Substitutions in a minibinder against a Glycomyces CdiI protein

The target was the CdiI C-terminal domain-containing protein from Glycomyces.

Target sequence: MLTITASTLDAAANGYFTGCLRFPDGEVEYFRSSLGHWSVERYAASWRAQFAALRRGASVAVLFTGVEDPRSANFVTGWVVYRPGDGFLYLQERLFLDSQLPVGWELRDLGRTVGERTTVTEDGHAVAEWRVRLADIDPQRTVVVTGGVI

Starting binder sequence: SKKKIRMSESELGMTPEELLEIILKKGKKIGREEAESQLETVKRFVEPEVYERLKKKMDEFFDSQ

Predicted structure:
């Protein structure tokens, strides 16, 4: 099963939580998420909504991992999840300039904003991408918030 | 060896140096610690030698203040 986890262990001291994507094969991708604008609960709620949308047939979703106050933000980070309809999900970590995101992006389908899935850059480099089965997500179990070490 | 990358310069829509300029403009208002934190966020999206170049430029900028 795929999981996305937020650990609140050091959140009060640091103003960030440590998060991770855990893939079904045991590979883990850590990230750090600012709490200056969104709460831990808001990140988790956004993740649950995105997984639910994927389960309902959305072709793309974004798991936001770095959201700042729009008045001071330079960029937003997140994991783009593509569902092309072959029974798999394809995940790529992205950085978005704040100016590239439409108004209300936190509550919208970003499919047109993130563009089509590519696996090779214009320069010929392979894009870092993770693949999971659609069956590896469960909106009720895939999102985890813990006070513990992850 | 060739390593998979998260984003190319063309996918960012700007040069790494332009991205640093954006960070440093906000760093003047917010401070060195926040600017360094933002550069650490960028680190995972660019090639290691690009990151090191930007880190050196950021250090030079703040050391000259």
């Amino acid at each position: 099963m795929l999981t996305i986890t937020a650990s609140t262990l050091d959140a009060a001291a640091n103003g960030y939580f440590t998060g991770c994507l855990r893939f079904p094969d045991g590979e883990v991708e850590y990230f750090r998420s600012s709490l200056g604008h969104w709460s831990v609960e808001r990140y988790a709620a956004s993740w649950r909504a995105q997984f639910a949308a994927l389960r309902r047939g959305a072709s793309v979703a974004v798991l936001f991992t770095g959201v700042e106050d729009p008045r001071s933000a330079n960029f937003v980070t997140g994991w783009v999840v593509y569902r092309p309809g072959d029974g798999f999900l394809y995940l790529q970590e992205r950085l978005f300039l704040d100016s590239q995101l439409p108004v209300g992006w936190e509550l919208r389908d970003l499919g047109r904003t993130v563009g089509e899935r590519t696996t090779v850059t214009e320069d010929g480099h392979a894009v870092a991408e993770w693949r999971v089965r659609l069956a590896d997500i469960d909106p009720q179990r895939t999102v985890v918030v813990t006070g513990g070490v992850i | 060896s060739k390593k998979k990358i998260r984003m190319s310069e063309s996918e960012l829509g700007m040069t790494p140096e332009e991205l640093l300029e954006i960070i440093l403009k906000k760093g003047k208002k917010i401070g060195r610690e926040e600017a360094e934190s933002q550069l650490e966020t960028v680190k995972r999206f660019v090639e290691p030698e690009v990151y090191e170049r930007l880190k050196k430029k950021m250090d030079e900028f703040f050391d000259s203040q």

All structures and binding changes here were a model's predictions for each variant, not measurements.

The first mutant, R6L, replaced a binder loop arginine that formed salt bridges with the target's Glu29 and Glu93. Predicted binding was about the same, and the starting sequence remained the working design. Leu6 only grazed target residues Glu93, Val127, Ala128 and Trp130, which suggested that the salt bridges from this position contributed little on balance.

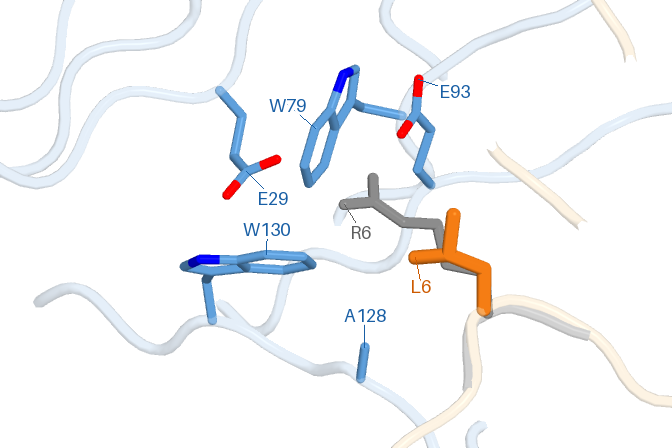
R6L, with the old side chain in gray, the new one in orange, and target residues Glu29, Trp79, Glu93, Ala128 and Trp130 in blue. Dashes in these pictures mark polar contacts in a single prediction; a bond that most other predictions lack is treated as absent in the text.

F45W enlarged a ring in the binder's second helix that rested against target strand residues Thr77, Glu93, Arg94 and Leu95. The substitution was predicted to diminish binding and was dropped. Trp45 retained the other partners but lost Thr77. Although the binder's Arg6 and Leu12 gained some packing, the bulkier indole probably fitted this site less well than the phenyl ring.

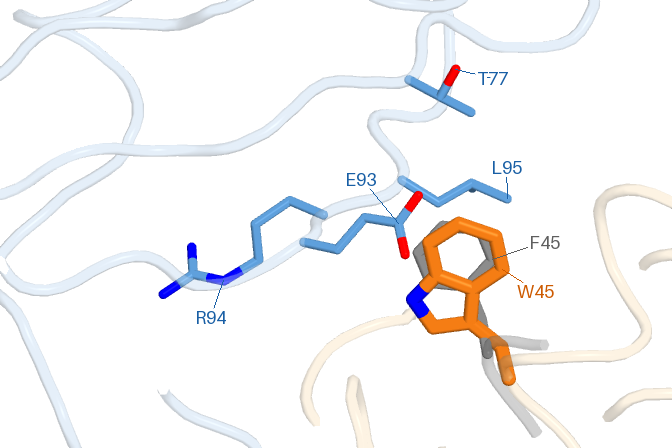
F45W beside target residues Thr77, Glu93, Arg94 and Leu95.

In S10A+E11V+I23V+E34F, the outgoing Ser10 and Glu11 had brushed the target's Glu122 and Thr118, respectively, while Ile23 had leaned on its Phe75 and Glu34 had sat near its like-charged Glu68. By the model, the mutant was about as likely to bind as the working design, and it was not kept. Ala10 and Val11 made no lasting contact, Val23 still met target Phe75, and Phe34 lay against target Ser72. The effects may have been small or may have cancelled.

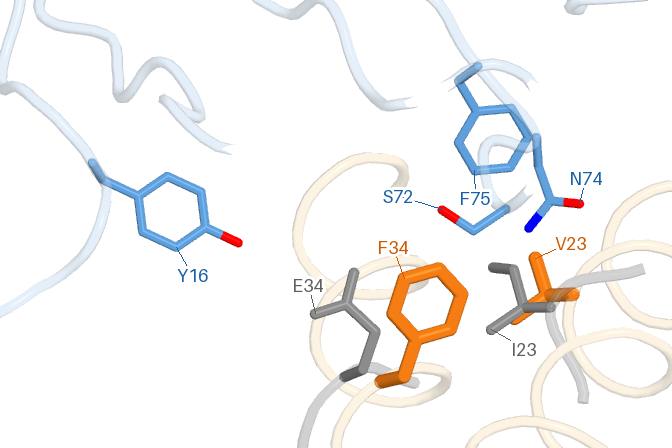
I23V+E34F with target residues Tyr16, Ser72, Asn74 and Phe75.

R44E reversed a charge in the second helix, where Arg44 formed salt bridges with the target's Glu29 and Glu93 and a hydrogen bond to the backbone of its Tyr30. This mutant was less likely to bind, by the model, and was set aside. Glu44 had no stable partner, presumably because a carboxylate would be repelled by those glutamates and could not donate the hydrogen bond.

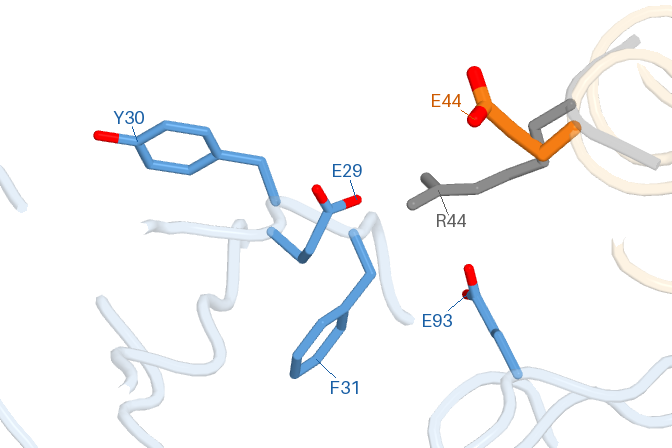
R44E near target residues Glu29, Tyr30, Phe31 and Glu93.

R44W put a large aromatic group in place of the same arginine and its links to target Glu29, Tyr30 and Glu93. It was predicted to diminish binding, so Arg44 stayed. The model could not place the binder reliably, leaving no new contacts to interpret. With both an acidic and an aromatic replacement faring worse, the site appeared to favor arginine's positive charge and hydrogen bonding.

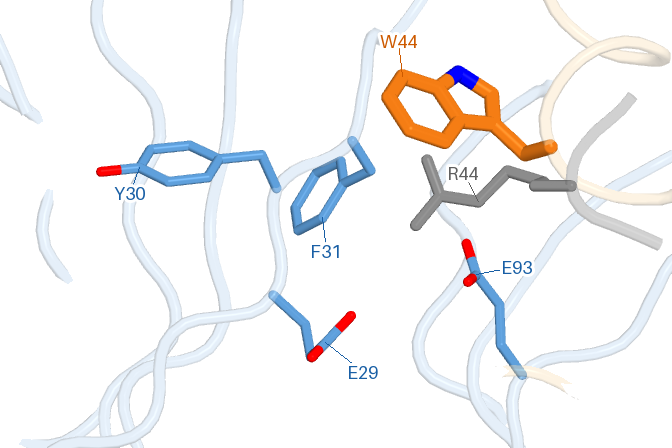
R44W with the target's Glu29, Tyr30, Phe31 and Glu93.

I30F altered a residue in the first helix that had no consistent contact with the target. The substitution was predicted to boost binding and entered the working design. Phe30 lay against target loop residues Arg71 and Ser72, and new hydrogen bonds joined the binder's Ile22, Lys26 and Gln38 to target Asn74, Arg71 and Ser72, respectively. Bonds to target Ala73 and Arg32 were lost, and binder Glu34 no longer sat close to target Glu68. The ring probably reached a loop that isoleucine could not, helping its neighbors settle there.

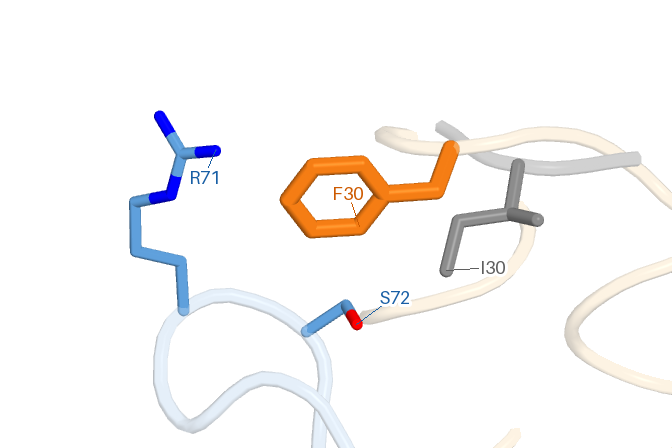
I30F beside target residues Arg71 and Ser72.

F45I exchanged the ring lying on target Thr77, Glu93, Arg94 and Leu95 for a branched aliphatic side chain. The model judged the mutant less likely to bind than the working design, and Phe45 was retained. Of those partners, Ile45 kept only Glu93, and the binder's first helix lost contacts with target Arg71 and Asn74. Isoleucine seemed too small to cover the patch.

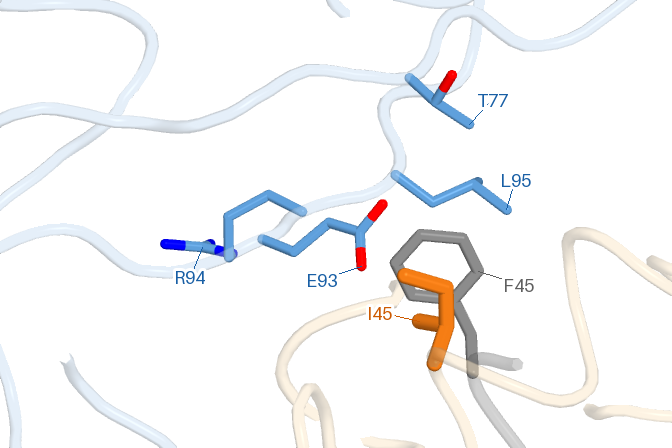
F45I with target residues Thr77, Glu93, Arg94 and Leu95.

M14I changed a binder loop methionine that touched the target's Leu97. Predicted binding was essentially unchanged, and the substitution was not adopted. Ile14 met the same leucine, although binder Arg44 lost its salt bridge to target Glu29. Either hydrophobic side chain apparently served here.

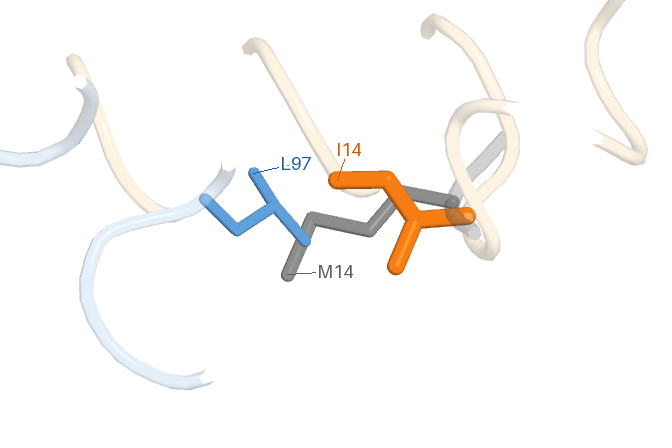
M14I next to the target's Leu97.

K4Y+I5S+R6K+Q38E covered two regions. In the binder's N-terminal loop, Lys4 lay along target residues Ala126 to Ala128, Ile5 touched target Thr121 and His125 and paired its backbone with Ala126 and Ala128, and Arg6 bridged to target Glu29 and Glu93. In the second helix, Gln38 hydrogen-bonded to target Ser72 and Asn74. Together the substitutions were predicted to diminish binding, and none was kept. Tyr4 made a backbone bond with target Ala128 and Glu38 still bonded to target Asn74, but Ser5 lost its packing and pairing, and Lys6 had no regular partner. A loosened N-terminal loop was a plausible cause, though no substitution was isolated.

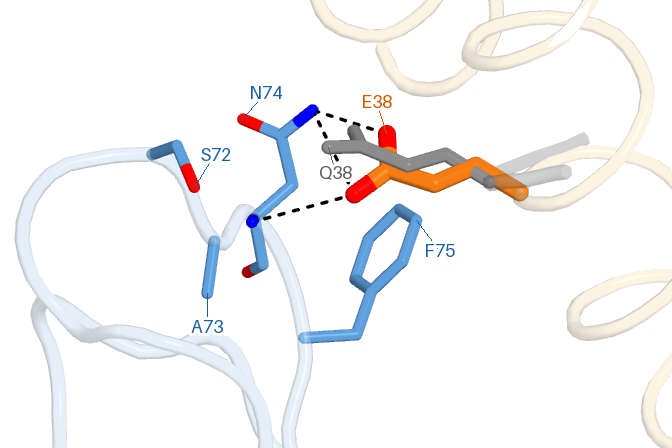
Q38E with target residues Ser72, Ala73, Asn74 and Phe75.

I22K introduced a charge in the first helix, where Ile22 rested on the target's Asn74 and bonded to it through the backbone. The mutant was more likely to bind, by the model, and became the working design, now carrying I22K+I30F. Lys22 kept only the backbone bond. Nearby, binder Lys26 gained a salt bridge with target Glu68 and moved its hydrogen bond from target Arg71 to Ser72, while binder Ile23 left target Phe75 and binder Glu34 again approached Glu68. The benefit may have been indirect, since Lys22's own contacts did not explain it.

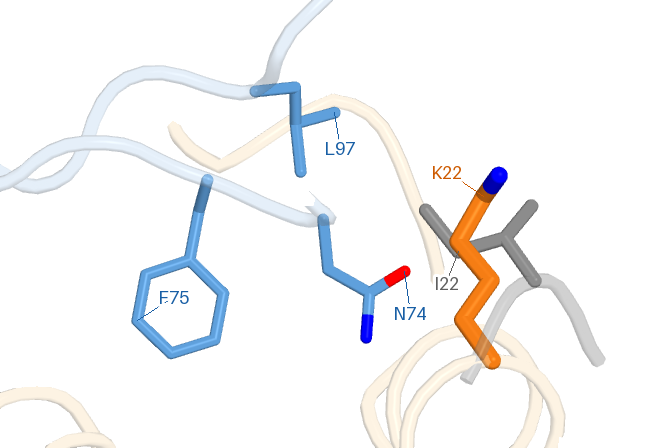
I22K with target residues Asn74, Phe75 and Leu97.

I5E+L12M+K22R+S37A replaced Ile5, with its packing and backbone pairing along the target's Thr121 to Ala128 stretch, and Lys22, bonded to target Asn74. Leu12 had only skimmed target Leu95, Leu97 and Gln100, as Ser37 had target Arg32. The combination was predicted to diminish binding sharply and was discarded. Glu5 still touched that stretch but without the backbone pairing, and binder Arg6 lost its salt bridges. Arg22 formed a salt bridge with target Asp98, while Met12 and Ala37 made only faint contacts. The lost pairing may have mattered most, but the other substitutions could have contributed.

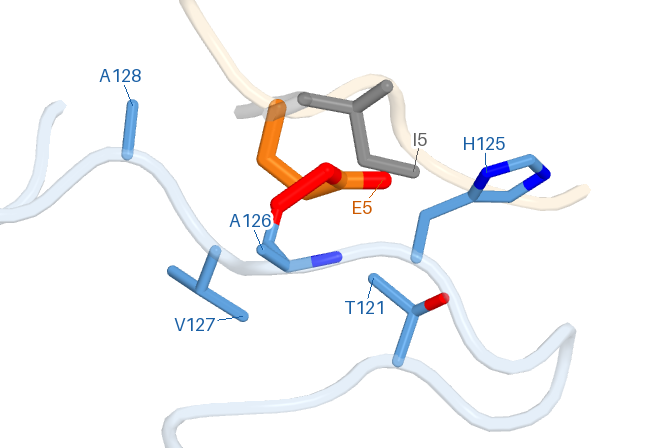
I5E beside target residues Thr121, His125, Ala126, Val127 and Ala128.

E34V removed the binder carboxylate near the target's Glu68. The modelled likelihood of binding held about level, so the working design stood. Val34 lightly touched target Ser72, binder Phe30 gained packing on target Arg71, and binder Lys26 traded its Glu68 salt bridge for a bond to the Arg71 backbone. Any relief of repulsion was perhaps small, or offset by that trade.

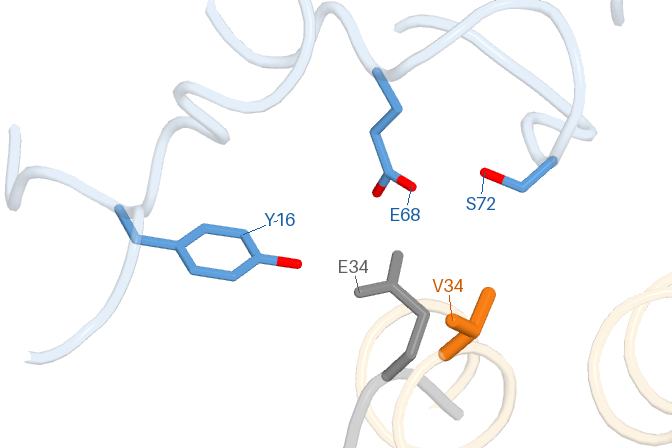
E34V with target residues Tyr16, Glu68 and Ser72.

F45H placed a smaller, polar ring where phenylalanine lay on target Glu93, Arg94 and Leu95. By the model, this mutant was far less likely to bind, and it was rejected. His45 touched the same residues and binder Glu47 even gained a hydrogen bond to target His125, so the contacts alone did not account for the drop. Burying polar ring nitrogens was probably costly. Alongside the tryptophan and isoleucine results, this suggested a need for both the shape and the hydrophobicity of phenylalanine.

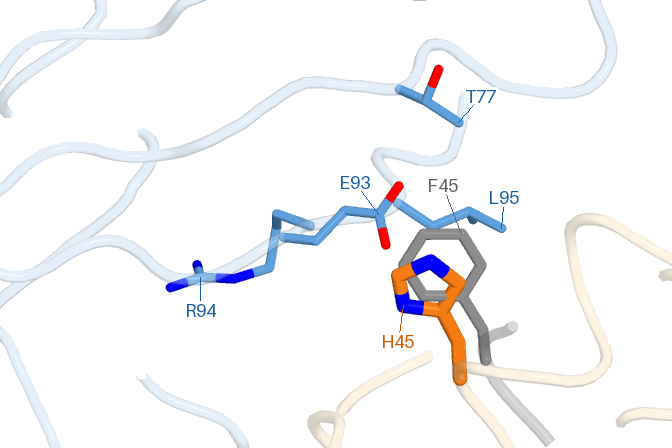
F45H against target residues Thr77, Glu93, Arg94 and Leu95.

K4Y, this time alone, replaced the lysine lying against target Ala126 and Ala128. It had no clear effect on predicted binding and was not carried forward. Tyr4 touched both alanines as well as target Val127, which suggested that the position needed no positive charge and gained little from a ring.

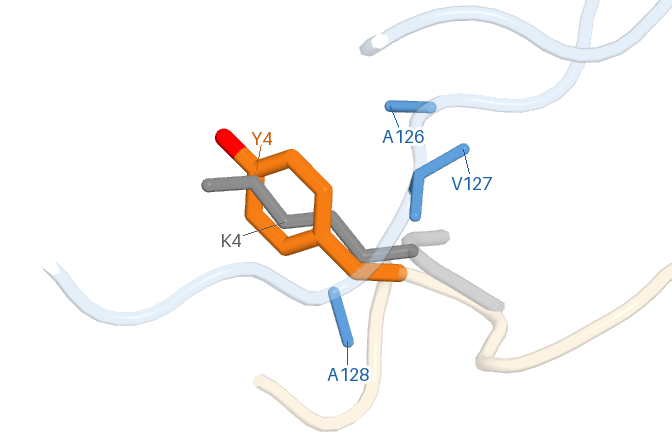
K4Y along target residues Ala126, Val127 and Ala128.

R6I+M14T+Q38Y+F45K changed the arginine paired with target Glu29 and Glu93, the methionine on target Leu97, the glutamine at target Asn74 and Phe75, and the phenylalanine over target Glu93 to Leu95. The set was predicted to diminish binding greatly and was abandoned. No dependable bound arrangement emerged. Other substitutions at positions 6 and 14 had been tolerated, so Tyr38 and a charged Lys45 were the likelier causes, though their effects could not be separated.

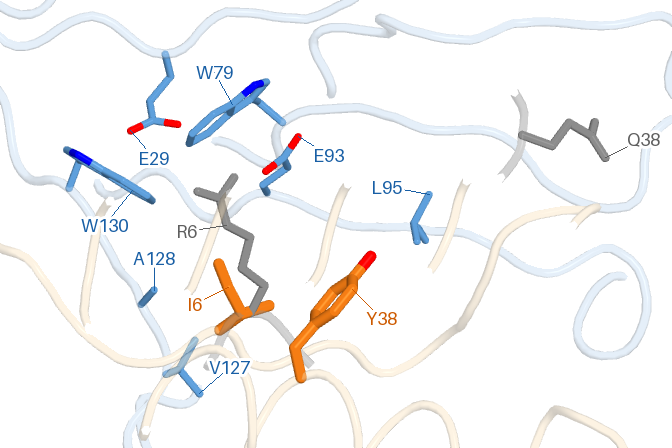
R6I+Q38Y, with target residues including Glu29, Trp79, Glu93, Leu95 and Trp130.

In I5V+S10K+E11Q+E34V, Ile5 had touched target Thr121 and His125 and paired with Ala126 and Ala128. Ser10 had grazed target Glu122, Glu11 had grazed target Gln100, Thr118 and Thr121, and Glu34 had been near target Glu68. This mutant was predicted to boost binding, and all four substitutions joined the working design. Val5 preserved the pairing and the His125 contact, Lys10 rested against the oppositely charged Glu122, and the Gln11 backbone bonded to Gln100. Val34 brushed target Ser72, with the same nearby rearrangements as before. Since E34V alone had been neutral, the gain probably involved the loop substitutions, singly or in combination.

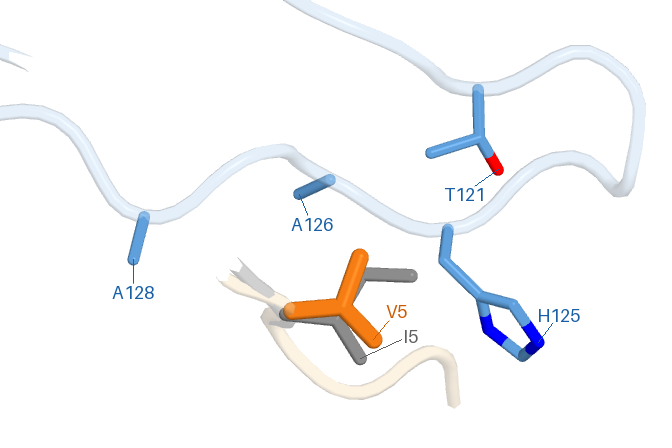
I5V with target residues Thr121, His125, Ala126 and Ala128.

K2H+V5T+Q11S+K26A replaced Lys2, which had no regular partner, Val5 at target His125, Ala126 and Ala128, Gln11 at target Gln100, and Lys26 at target Arg71 and Ser72. The model found the mutant much less likely to bind, and it was dropped. His2 stayed free, Thr5 kept the backbone pairing but lost the His125 packing, and Ser11 and Ala26 made only glancing contacts. Weakening several sites at once could have explained the size of the loss.

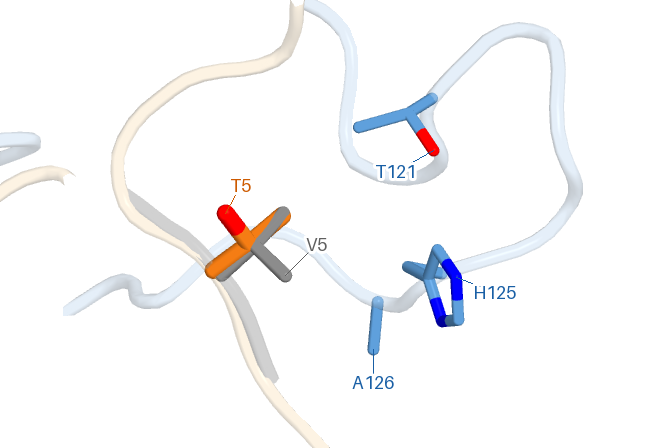
V5T beside target residues Thr121, His125 and Ala126.

Q38M replaced a glutamine that hydrogen-bonded to the target's Ser72 backbone and Asn74 and lay against Asn74 and Phe75. This single substitution was predicted to diminish binding severely, so Gln38 stayed. Met38 touched target Ala73 and Phe75 but made neither bond, and the binder's Lys22 and Lys26 lost their bonds to the same loop. The amide probably helped hold that loop against both helices, which a nonpolar side chain of similar length could not do.

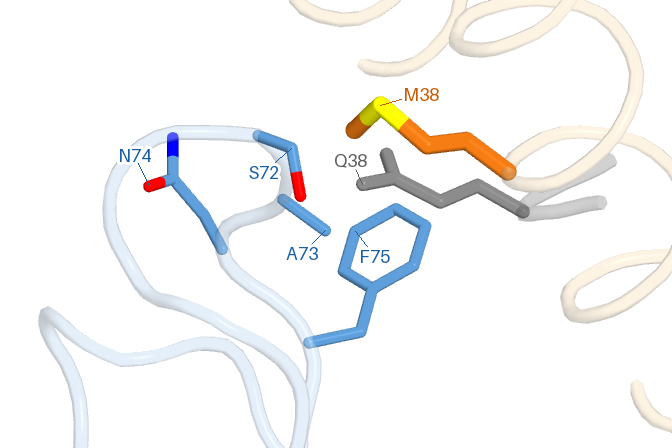
Q38M among target residues Ser72, Ala73, Asn74 and Phe75.

K4W+Q11Y+L12N+K26T altered Lys4 on target Ala126 and Ala128, Gln11 and Leu12, whose backbones bonded to target Gln100, and Lys26 at target Arg71 and Ser72. Binding was far less likely, by the model, and the working design was unchanged. The binder shifted on the target, with Trp4 against target Glu29, Trp79, Glu93 and Trp130. Asn12 and Thr26 bonded to target Gln100 and Asn74, respectively, and Tyr11 made only slight contacts, while binder Val5 lost its packing and backbone pairing. Tryptophan may have drawn the loop out of register, although it was not tested alone.

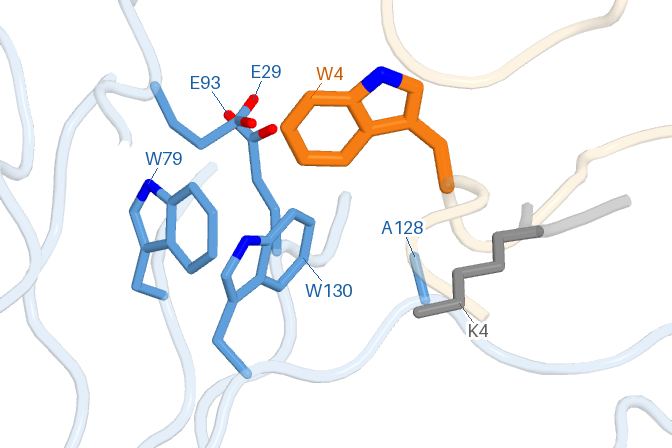
K4W, with the old binder overlaid on the new pose, near target residues Glu29, Trp79, Glu93, Ala128 and Trp130.

The best design overall carried I5V+S10K+E11Q+I22K+I30F+E34V. By the model, it was far more likely to bind than the starting design, and its interface was predicted with confidence.

Final binder sequence: SKKKVRMSEKQLGMTPEELLEKILKKGKKFGREVAESQLETVKRFVEPEVYERLKKKMDEFFDSQ

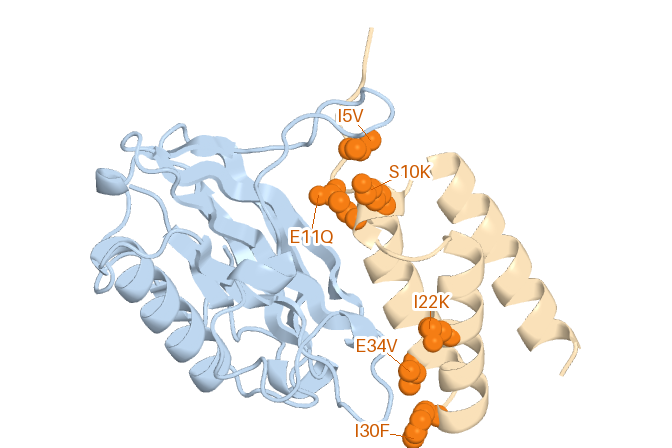
The whole final complex, with the target in pale blue, the binder in pale orange, and side chains that differ from the start as orange spheres.

The predictions favored a binder anchored by three residues of its second helix: phenylalanine at 45 over the target's Thr77 and Glu93 to Leu95, arginine at 44 facing its Glu29 and Glu93, and glutamine at 38 bonding to its Ser72 and Asn74. In the first helix, they favored phenylalanine at 30 against target Arg71 and Ser72, and lysine over isoleucine at 22. Evidence from combined substitutions was less certain, but pointed to lysine at 26, lysine and glutamine at 10 and 11, and a branched hydrophobic residue at 5 with its backbone paired to target Ala126 and Ala128.

Binder positions 4, 6, 14 and 34 each tolerated a single substitution without predicted gain. The changes to avoid, by the model, were a larger, smaller or more polar side chain at 45, an acidic or aromatic one at 44, loss of the amide at 38, and combinations that broke the backbone pairing of the N-terminal loop.